An arginine on a helix of the target, a DUF7878 domain-containing protein from a Chloroflexota bacterium, formed the hub of the site for a 117-residue nanobody. All structures and effects described here came from computational prediction, and real binding may differ.

Target sequence: MISIDFRDARIDGRRPTERHEVLLRIVARLVVTDDGTELFAESEFPIVELAQHLWRWLRVGAVNNSGFTYKSMESEQEDLLWFARESDGWSIGSADRKIAAGVRLEEIRTASERFVDRVSVEIPGSLGVPVRDVIVGS

Starting nanobody: QVQLVESGGGLVQSGDSLRLSCTASGRIFSLSAVGWYRQAPGKRRELVADIYNNGNTEYADSVKGRFTISRDNTKDTVYLQMNSLKPEDTAVYYCNAVELPPFRLYWGKGTQVTVSS

Predicted complex (target, then binder):
Amino acid sequence: MISIDFRDARIDGRRPTERHEVLLRIVARLVVTDDGTELFAESEFPIVELAQHLWRWLRVGAVNNSGFTYKSMESEQEDLLWFARESDGWSIGSADRKIAAGVRLEEIRTASERFVDRVSVEIPGSLGVPVRDVIVGS
Amino acid sequence: QVQLVESGGGLVQSGDSLRLSCTASGRIFSLSAVGWYRQAPGKRRELVADIYNNGNTEYADSVKGRFTISRDNTKDTVYLQMNSLKPEDTAVYYCNAVELPPFRLYWGKGTQVTVSS
Repeated sequence: MISIDFRDARIDGRRPTERHEVLLRIVARLVVTDDGTELFAESEFPIVELAQHLWRWLRVGAVNNSGFTYKSMESEQEDLLWFARESDGWSIGSADRKIAAGVRLEEIRTASERFVDRVSVEIPGSLGVPVRDVIVGS
Repeated sequence: QVQLVESGGGLVQSGDSLRLSCTASGRIFSLSAVGWYRQAPGKRRELVADIYNNGNTEYADSVKGRFTISRDNTKDTVYLQMNSLKPEDTAVYYCNAVELPPFRLYWGKGTQVTVSS
């Protein structure tokens, strides 16, 4: 089972007070696993911004079987995480690297839902930063 | 579990108005976002309007100025007022709601809106 997870979440720099700061200054080690085997890890990952992008995709994009692409508003040169529909399933990748292939969309949806849930609960609990309105906002 | 029931769809002429209602089987104020989506035959489902728990709203560009979303928490109901309807507004309209946390996504069964020229 694919899992999208994070470890060692922290505030990067000064405590955020504005929406864009909440999106960008809460960073962690992002980890993608398959049945506990680590396939990908990236430090300093903006997990609140990722959660916002995943939330929007889960609501409409996944329903439409559309792909997912996350670029940080501070780094438009690379797709930091993407999901792509292929002839024999779905792929997960980052930039030009394919992390996993032949994945069922339901696994990616479940992993994404759990990630959004963890960010929405654990970041306010551990760092004292409200994030839910930032994730679920216009 | 929350169930969403849409009503108010029908056949109308271009320029007419309709009001859609989406009634939740539970407390609608506990939902993070409630909104309307539409799907025409052979097309992808698309956002029409959202209302968030903080009262903010979002509209598709194609409906701005013509459609208004509103919420009545005492009736657990969200409304979509659709004015100046056009044939291109013809679609099945779905109510959608999101909880967070935990993440949960709810869809209604949809109500047909048909706008004839």

That arginine was R59, with each chain numbered sequentially rather than by an antibody scheme. It formed a salt bridge with binder D50 and hydrogen bonds with binder Y37 and N96. Nearby, L100, P101 and F103 of the binder's CDR3 covered a largely nonpolar target surface that included W55, L58, V116, V121 and V136. Each variant was built on the current lead, the best design up to that point.

Per the model, Y52N probably lowered affinity for the target. The CDR2 tyrosine had rested against target V136, G137 and S138 at the end of the chain, whereas asparagine only grazed V136 and G137. Binder Y37 and N96 also lost their packing against target R59. A short amide apparently could not replace the broad ring, and the starting design remained the current lead.

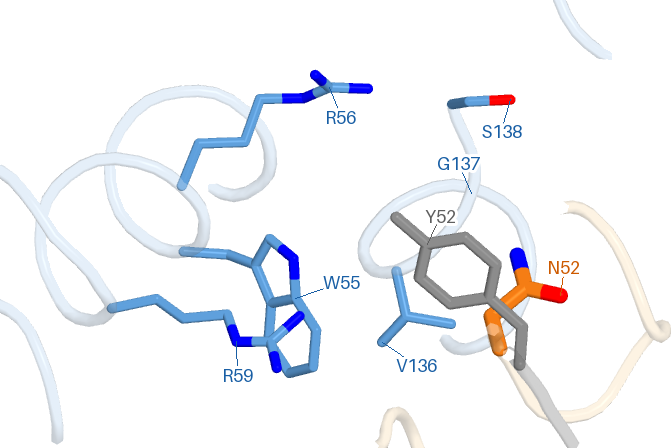
Y52N is shown with the old side chain in gray, the new one in orange and target residues, including R59, V136, G137 and S138, in blue. Only one of the repeated predictions is pictured each time, with dashes for its possible hydrogen bonds; the discussion ignores those that don't recur across predictions.

Introducing D50I+E58V+P102T into the binder sharply lowered its predicted affinity, leaving no reliable placement on the target. In CDR2, D50 and E58 had formed salt bridges with target R59 and R56, respectively, while P102 in CDR3 had only brushed target D117. Taking the acidic partners away from these arginines was a plausible cause, although the edits were not tested separately. The variant was dropped.

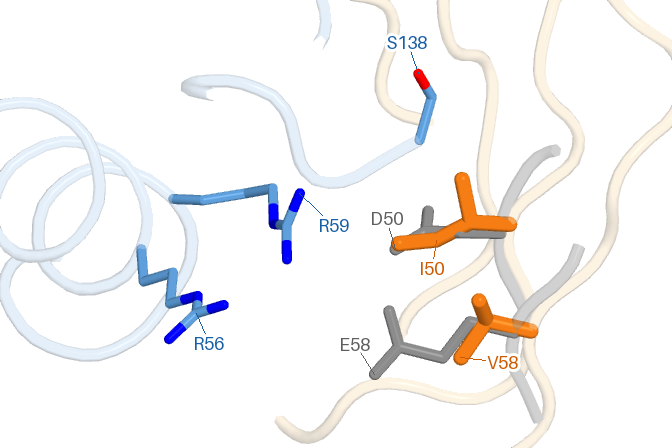
D50I and E58V are shown with target R56, R59 and S138.

Next came G35Y+F103W+L105D. Predicted affinity for the target worsened greatly, and the complex could not be modelled with confidence. G35 in CDR1 had lain just within reach of target R59, and L105 in CDR3 had leaned on it. Binder F103 had nestled against target W55, L58 and E113. Larger rings may have crowded the interface, or the new charge may have been poorly accommodated. None of the edits was kept.

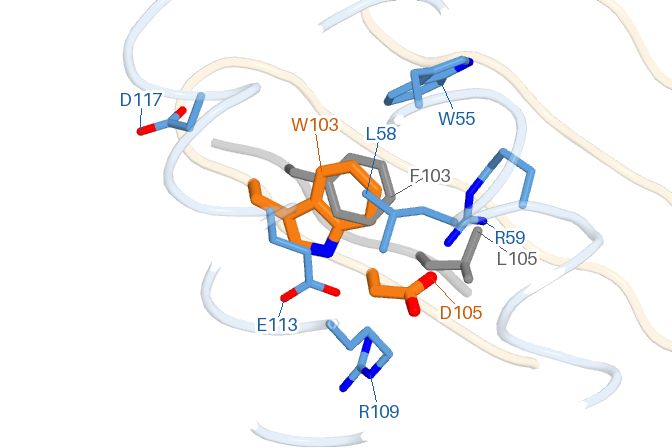
F103W and L105D appear among target W55, L58, R59, E113 and D117.

According to the model, L100K probably weakened binding severely. The CDR3 leucine had sat against target V116, S120 and V136, and with lysine no dependable binding arrangement emerged. This single edit suggested that the patch needed a nonpolar partner, since burying a charged amine means stripping away its water. The current lead kept its leucine.

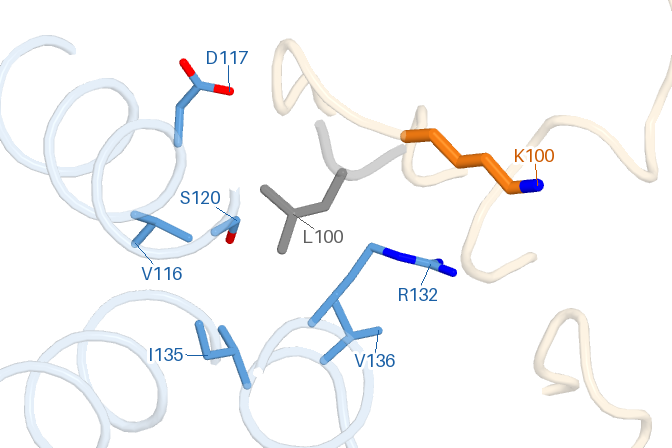
L100K is shown with target V116, S120, R132, I135 and V136.

Putting L105Q into the binder raised its predicted affinity. Like leucine, glutamine at this CDR3 position lay against target R59, but it also formed a hydrogen bond to the backbone of target L58. Elsewhere, binder L100 gained packing against target W55, while binder Y37 lost its hydrogen bond to R59 and binder N96 its packing there. The added backbone bond may have outweighed those losses. This variant became the current lead.

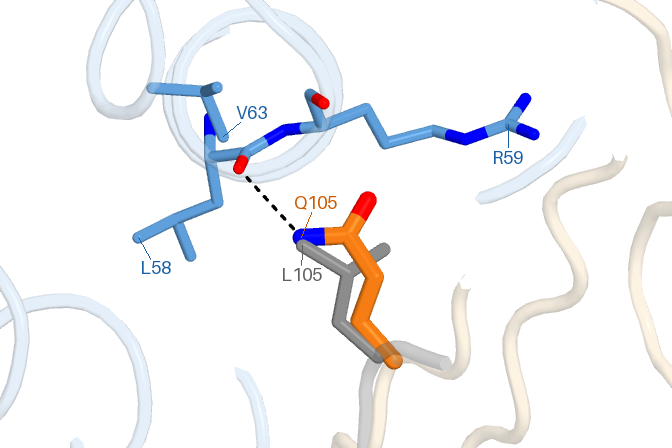
L105Q appears beside target L58, R59 and V63.

With F103K, computed affinity fell steeply, and the nanobody had no convincing position on the target. The CDR3 phenylalanine had pressed its ring against target W55, L58 and E113 while its backbone hydrogen-bonded to target D117. Lysine might seem a good match for those acidic neighbours, but the result implied that a flat, nonpolar surface mattered more. The edit was discarded.

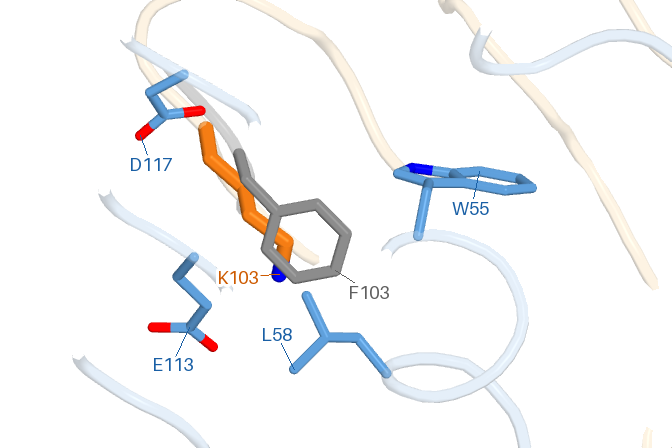
F103K is shown with target W55, L58, E113 and D117.

Per the model, E99R probably boosted affinity for the target. Glutamate and arginine at this CDR3 position both made only glancing contact with target W55, so the contacts did not explain the gain. Reversing the charge could have affected the loop's shape or longer-range electrostatics. E99R joined L105Q in the current lead.

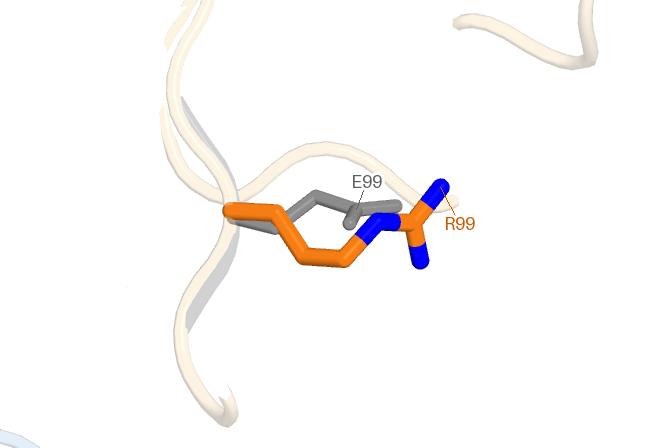
E99R is shown alone, with no target residue close enough to be drawn.

Introducing D50S+L100F+P101L greatly reduced the binder's expected affinity. In CDR2, serine offered target R59 a hydrogen bond in place of the salt bridge, and binder N96 and Q105 also lost their interactions with that arginine, although binder Y37 regained its hydrogen bond. In CDR3, F100 exchanged target S120 for R132, while L101 kept proline's partners, target V121 and R132. Weaker pairing with R59, extra bulk or a less rigid loop could each have contributed. The current lead stood.

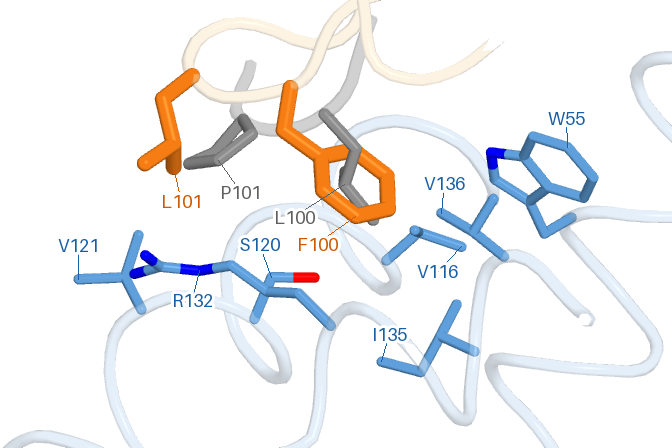
L100F and P101L appear with target W55, V116, V121, R132 and V136.

The next variant carried N53S+V98A+L100I. Predicted affinity improved. In CDR2, S53 remained as marginal to target D133 as the asparagine had been, and in CDR3 the smaller A98 still met target W55 and R59. I100 retained target W55, V116 and V136, gave up S120 and reached R132 and I135. Isoleucine's different branching may have suited this patch, but no variant isolated its contribution. All three edits passed into the current lead.

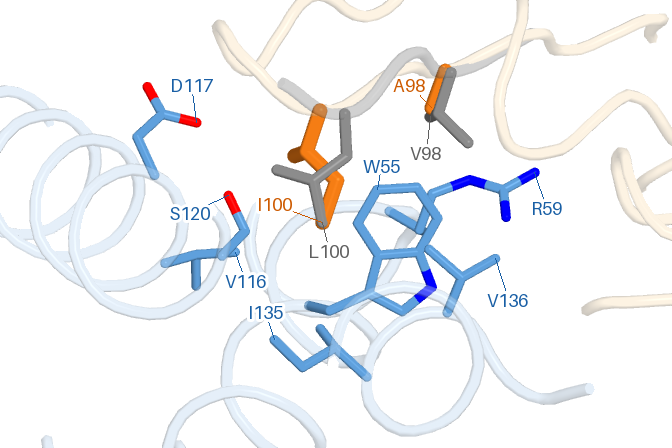
L100I and V98A are shown with target W55, R59, V116, I135 and V136.

On this updated background, the model indicated that Y52N probably lowered affinity. The tyrosine's packing against target V136 and G137 gave way to faint contact with G137 and S138. New hydrogen bonds linked the backbones of binder L31 and I100 to target R132, and binder N54 to target D133. However, binder S32 no longer rested on target V136, nor binder Q105 on target R59. The added polar contacts seemingly did not repay the lost packing, so tyrosine stayed.

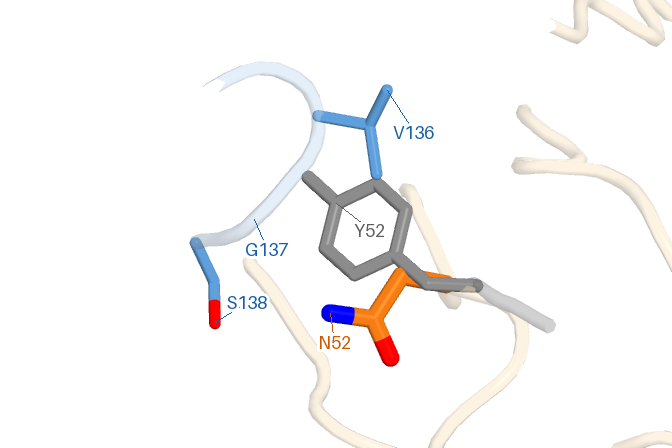
Y52N appears next to target V136, G137 and S138.

Building Y52I+I100T+P102T into the binder cut its predicted affinity drastically, and no trustworthy complex resulted. The edits removed the CDR2 ring that covered target V136 and G137, placed a hydroxyl at the CDR3 position facing target W55, V116 and I135, and replaced a proline near target D117. Threonine branches like isoleucine but is smaller and more polar, which may have hurt alongside the other changes. The variant was set aside.

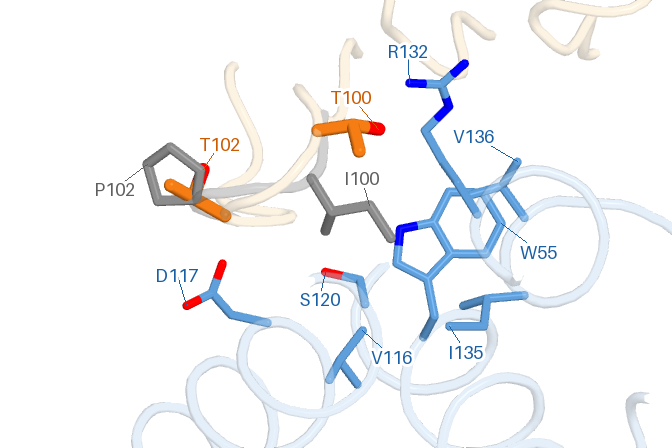
I100T and P102T are shown with target W55, V116, D117, I135 and V136.

Then came F29S+S32D+Y52N. Modelled affinity was roughly maintained. In CDR1, position 29 had no lasting contact with the target before or after, while D32 kept serine's contact with target V136 and added a salt bridge to target R132. N52 again only skimmed the surface, and binder N54 gained a hydrogen bond to target D133. Because Y52N alone had been unfavourable, the CDR1 edits appeared to compensate, perhaps through the salt bridge. With no net gain, the current lead was unchanged.

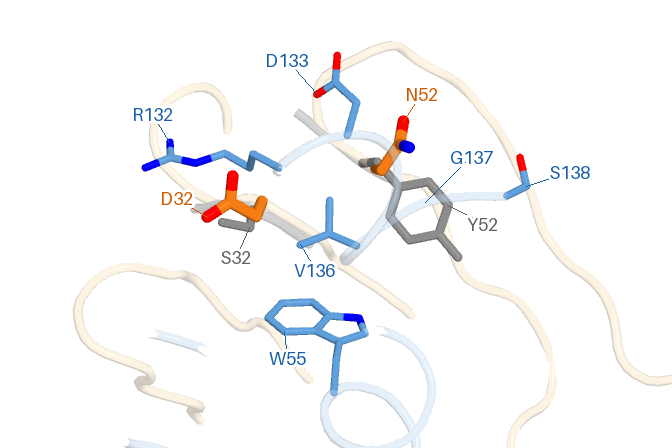
Y52N and S32D appear with target R132, D133, V136 and G137.

By the model's estimate, A98Q+P101M+F103R probably caused a large loss of affinity, and the binder's placement became uncertain. Within CDR3, A98 had fitted against target W55 and R59, P101 against target V121 and R132, and F103 against target W55, L58 and E113. A positive charge at position 103 echoed F103K, though the longer side chains at 98 and 101 could also have interfered. These edits were not carried forward.

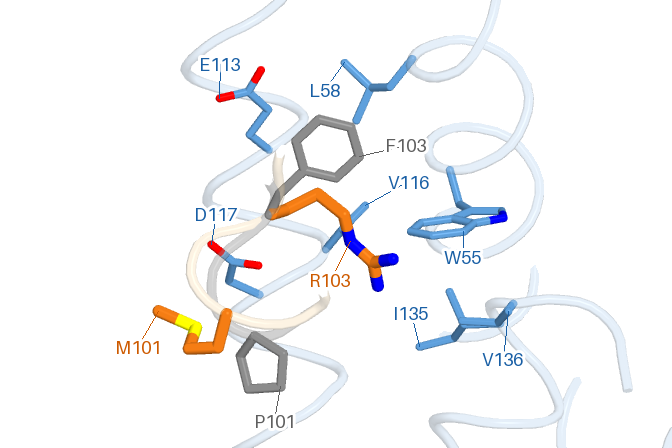
P101M and F103R are laid onto the earlier design's pose, with target W55, L58, E113, V116 and D117.

Introducing S32T+I100W+P101G lowered the binder's computed affinity substantially. W100 kept all of isoleucine's partners and added target S120, but G101 lost the packing against target V121 and R132. In CDR1, T32 only grazed target W55 and V136, and binder A98 and R45 lost their packing against target R59 and V60, respectively. Wider contact at one position thus did not ensure a better interface, possibly because tryptophan displaced its neighbours or glycine loosened CDR3. The current lead was retained.

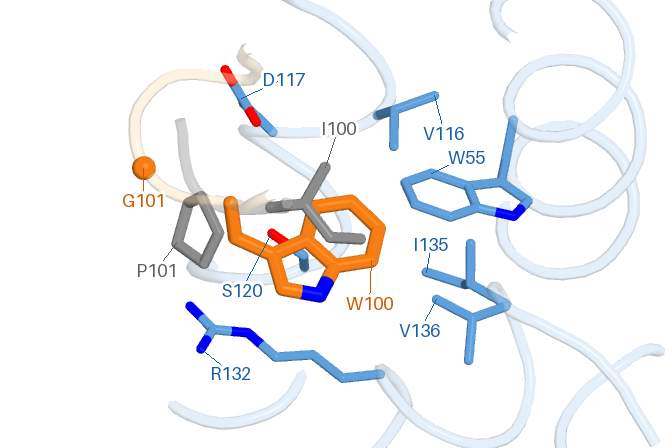
I100W and P101G are shown with target W55, V116, S120, R132 and V136.

For S32F+S53Y+P101Y, predicted affinity worsened by a wide margin. F32 in CDR1 made no consistent contact, and Y53 in CDR2 now lay against target V136, which S32 had touched. In CDR3, Y101 kept target V121 but traded R132 for D117. Binder I100 gained target S120, while binder R45 lost its packing against target V60. The bulky rings may have disturbed a fit suited to small residues, and the variant was rejected.

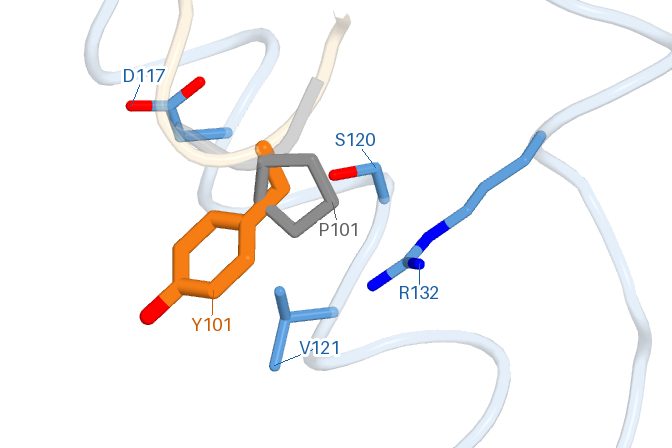
P101Y appears with target D117, S120, V121 and R132.

The best design overall carried N53S+V98A+E99R+L100I+L105Q. It was predicted to bind far better than the starting nanobody, with a confidently modelled interface.

Final nanobody: QVQLVESGGGLVQSGDSLRLSCTASGRIFSLSAVGWYRQAPGKRRELVADIYSNGNTEYADSVKGRFTISRDNTKDTVYLQMNSLKPEDTAVYYCNAARIPPFRQYWGKGTQVTVSS

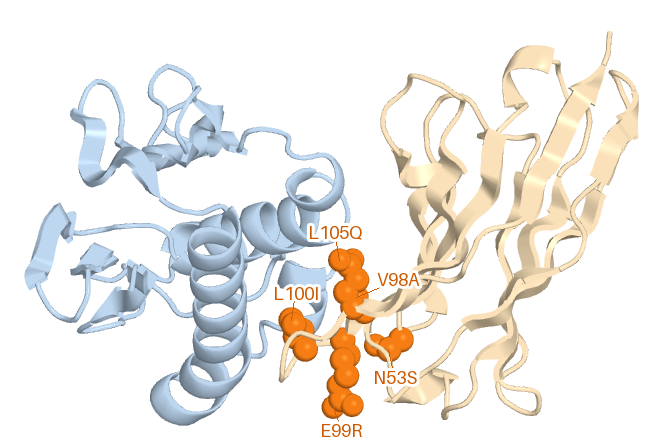
The whole final complex is shown with the target in pale blue, the binder in pale orange and the side chains that differ from the start as orange spheres.

For this target, the predictions favoured a nonpolar CDR3 core with polar partners around it. The core consisted of an aromatic F103 against target W55 and L58, a medium-sized aliphatic residue such as I100 against target V116, I135 and V136, and compact residues at 98 and 101. Around it, acidic D50 and E58 paired with target R59 and R56, the amide of Q105 reached the backbone of target L58, and the ring of Y52 covered target V136 and G137. Binder Y37 and N96 supported R59, while framework R44, R45 and W107 held the target stretch from V60 to S66. Arginine was preferred to glutamate at binder position 99, for reasons that remained unclear.

The clearest things to avoid were lysine at binder position 100 or 103 and an uncompensated Y52N. Variants that removed the CDR2 acids, replaced the CDR3 prolines or added bulky rings were also disfavoured, though those changes were only seen in combination with others.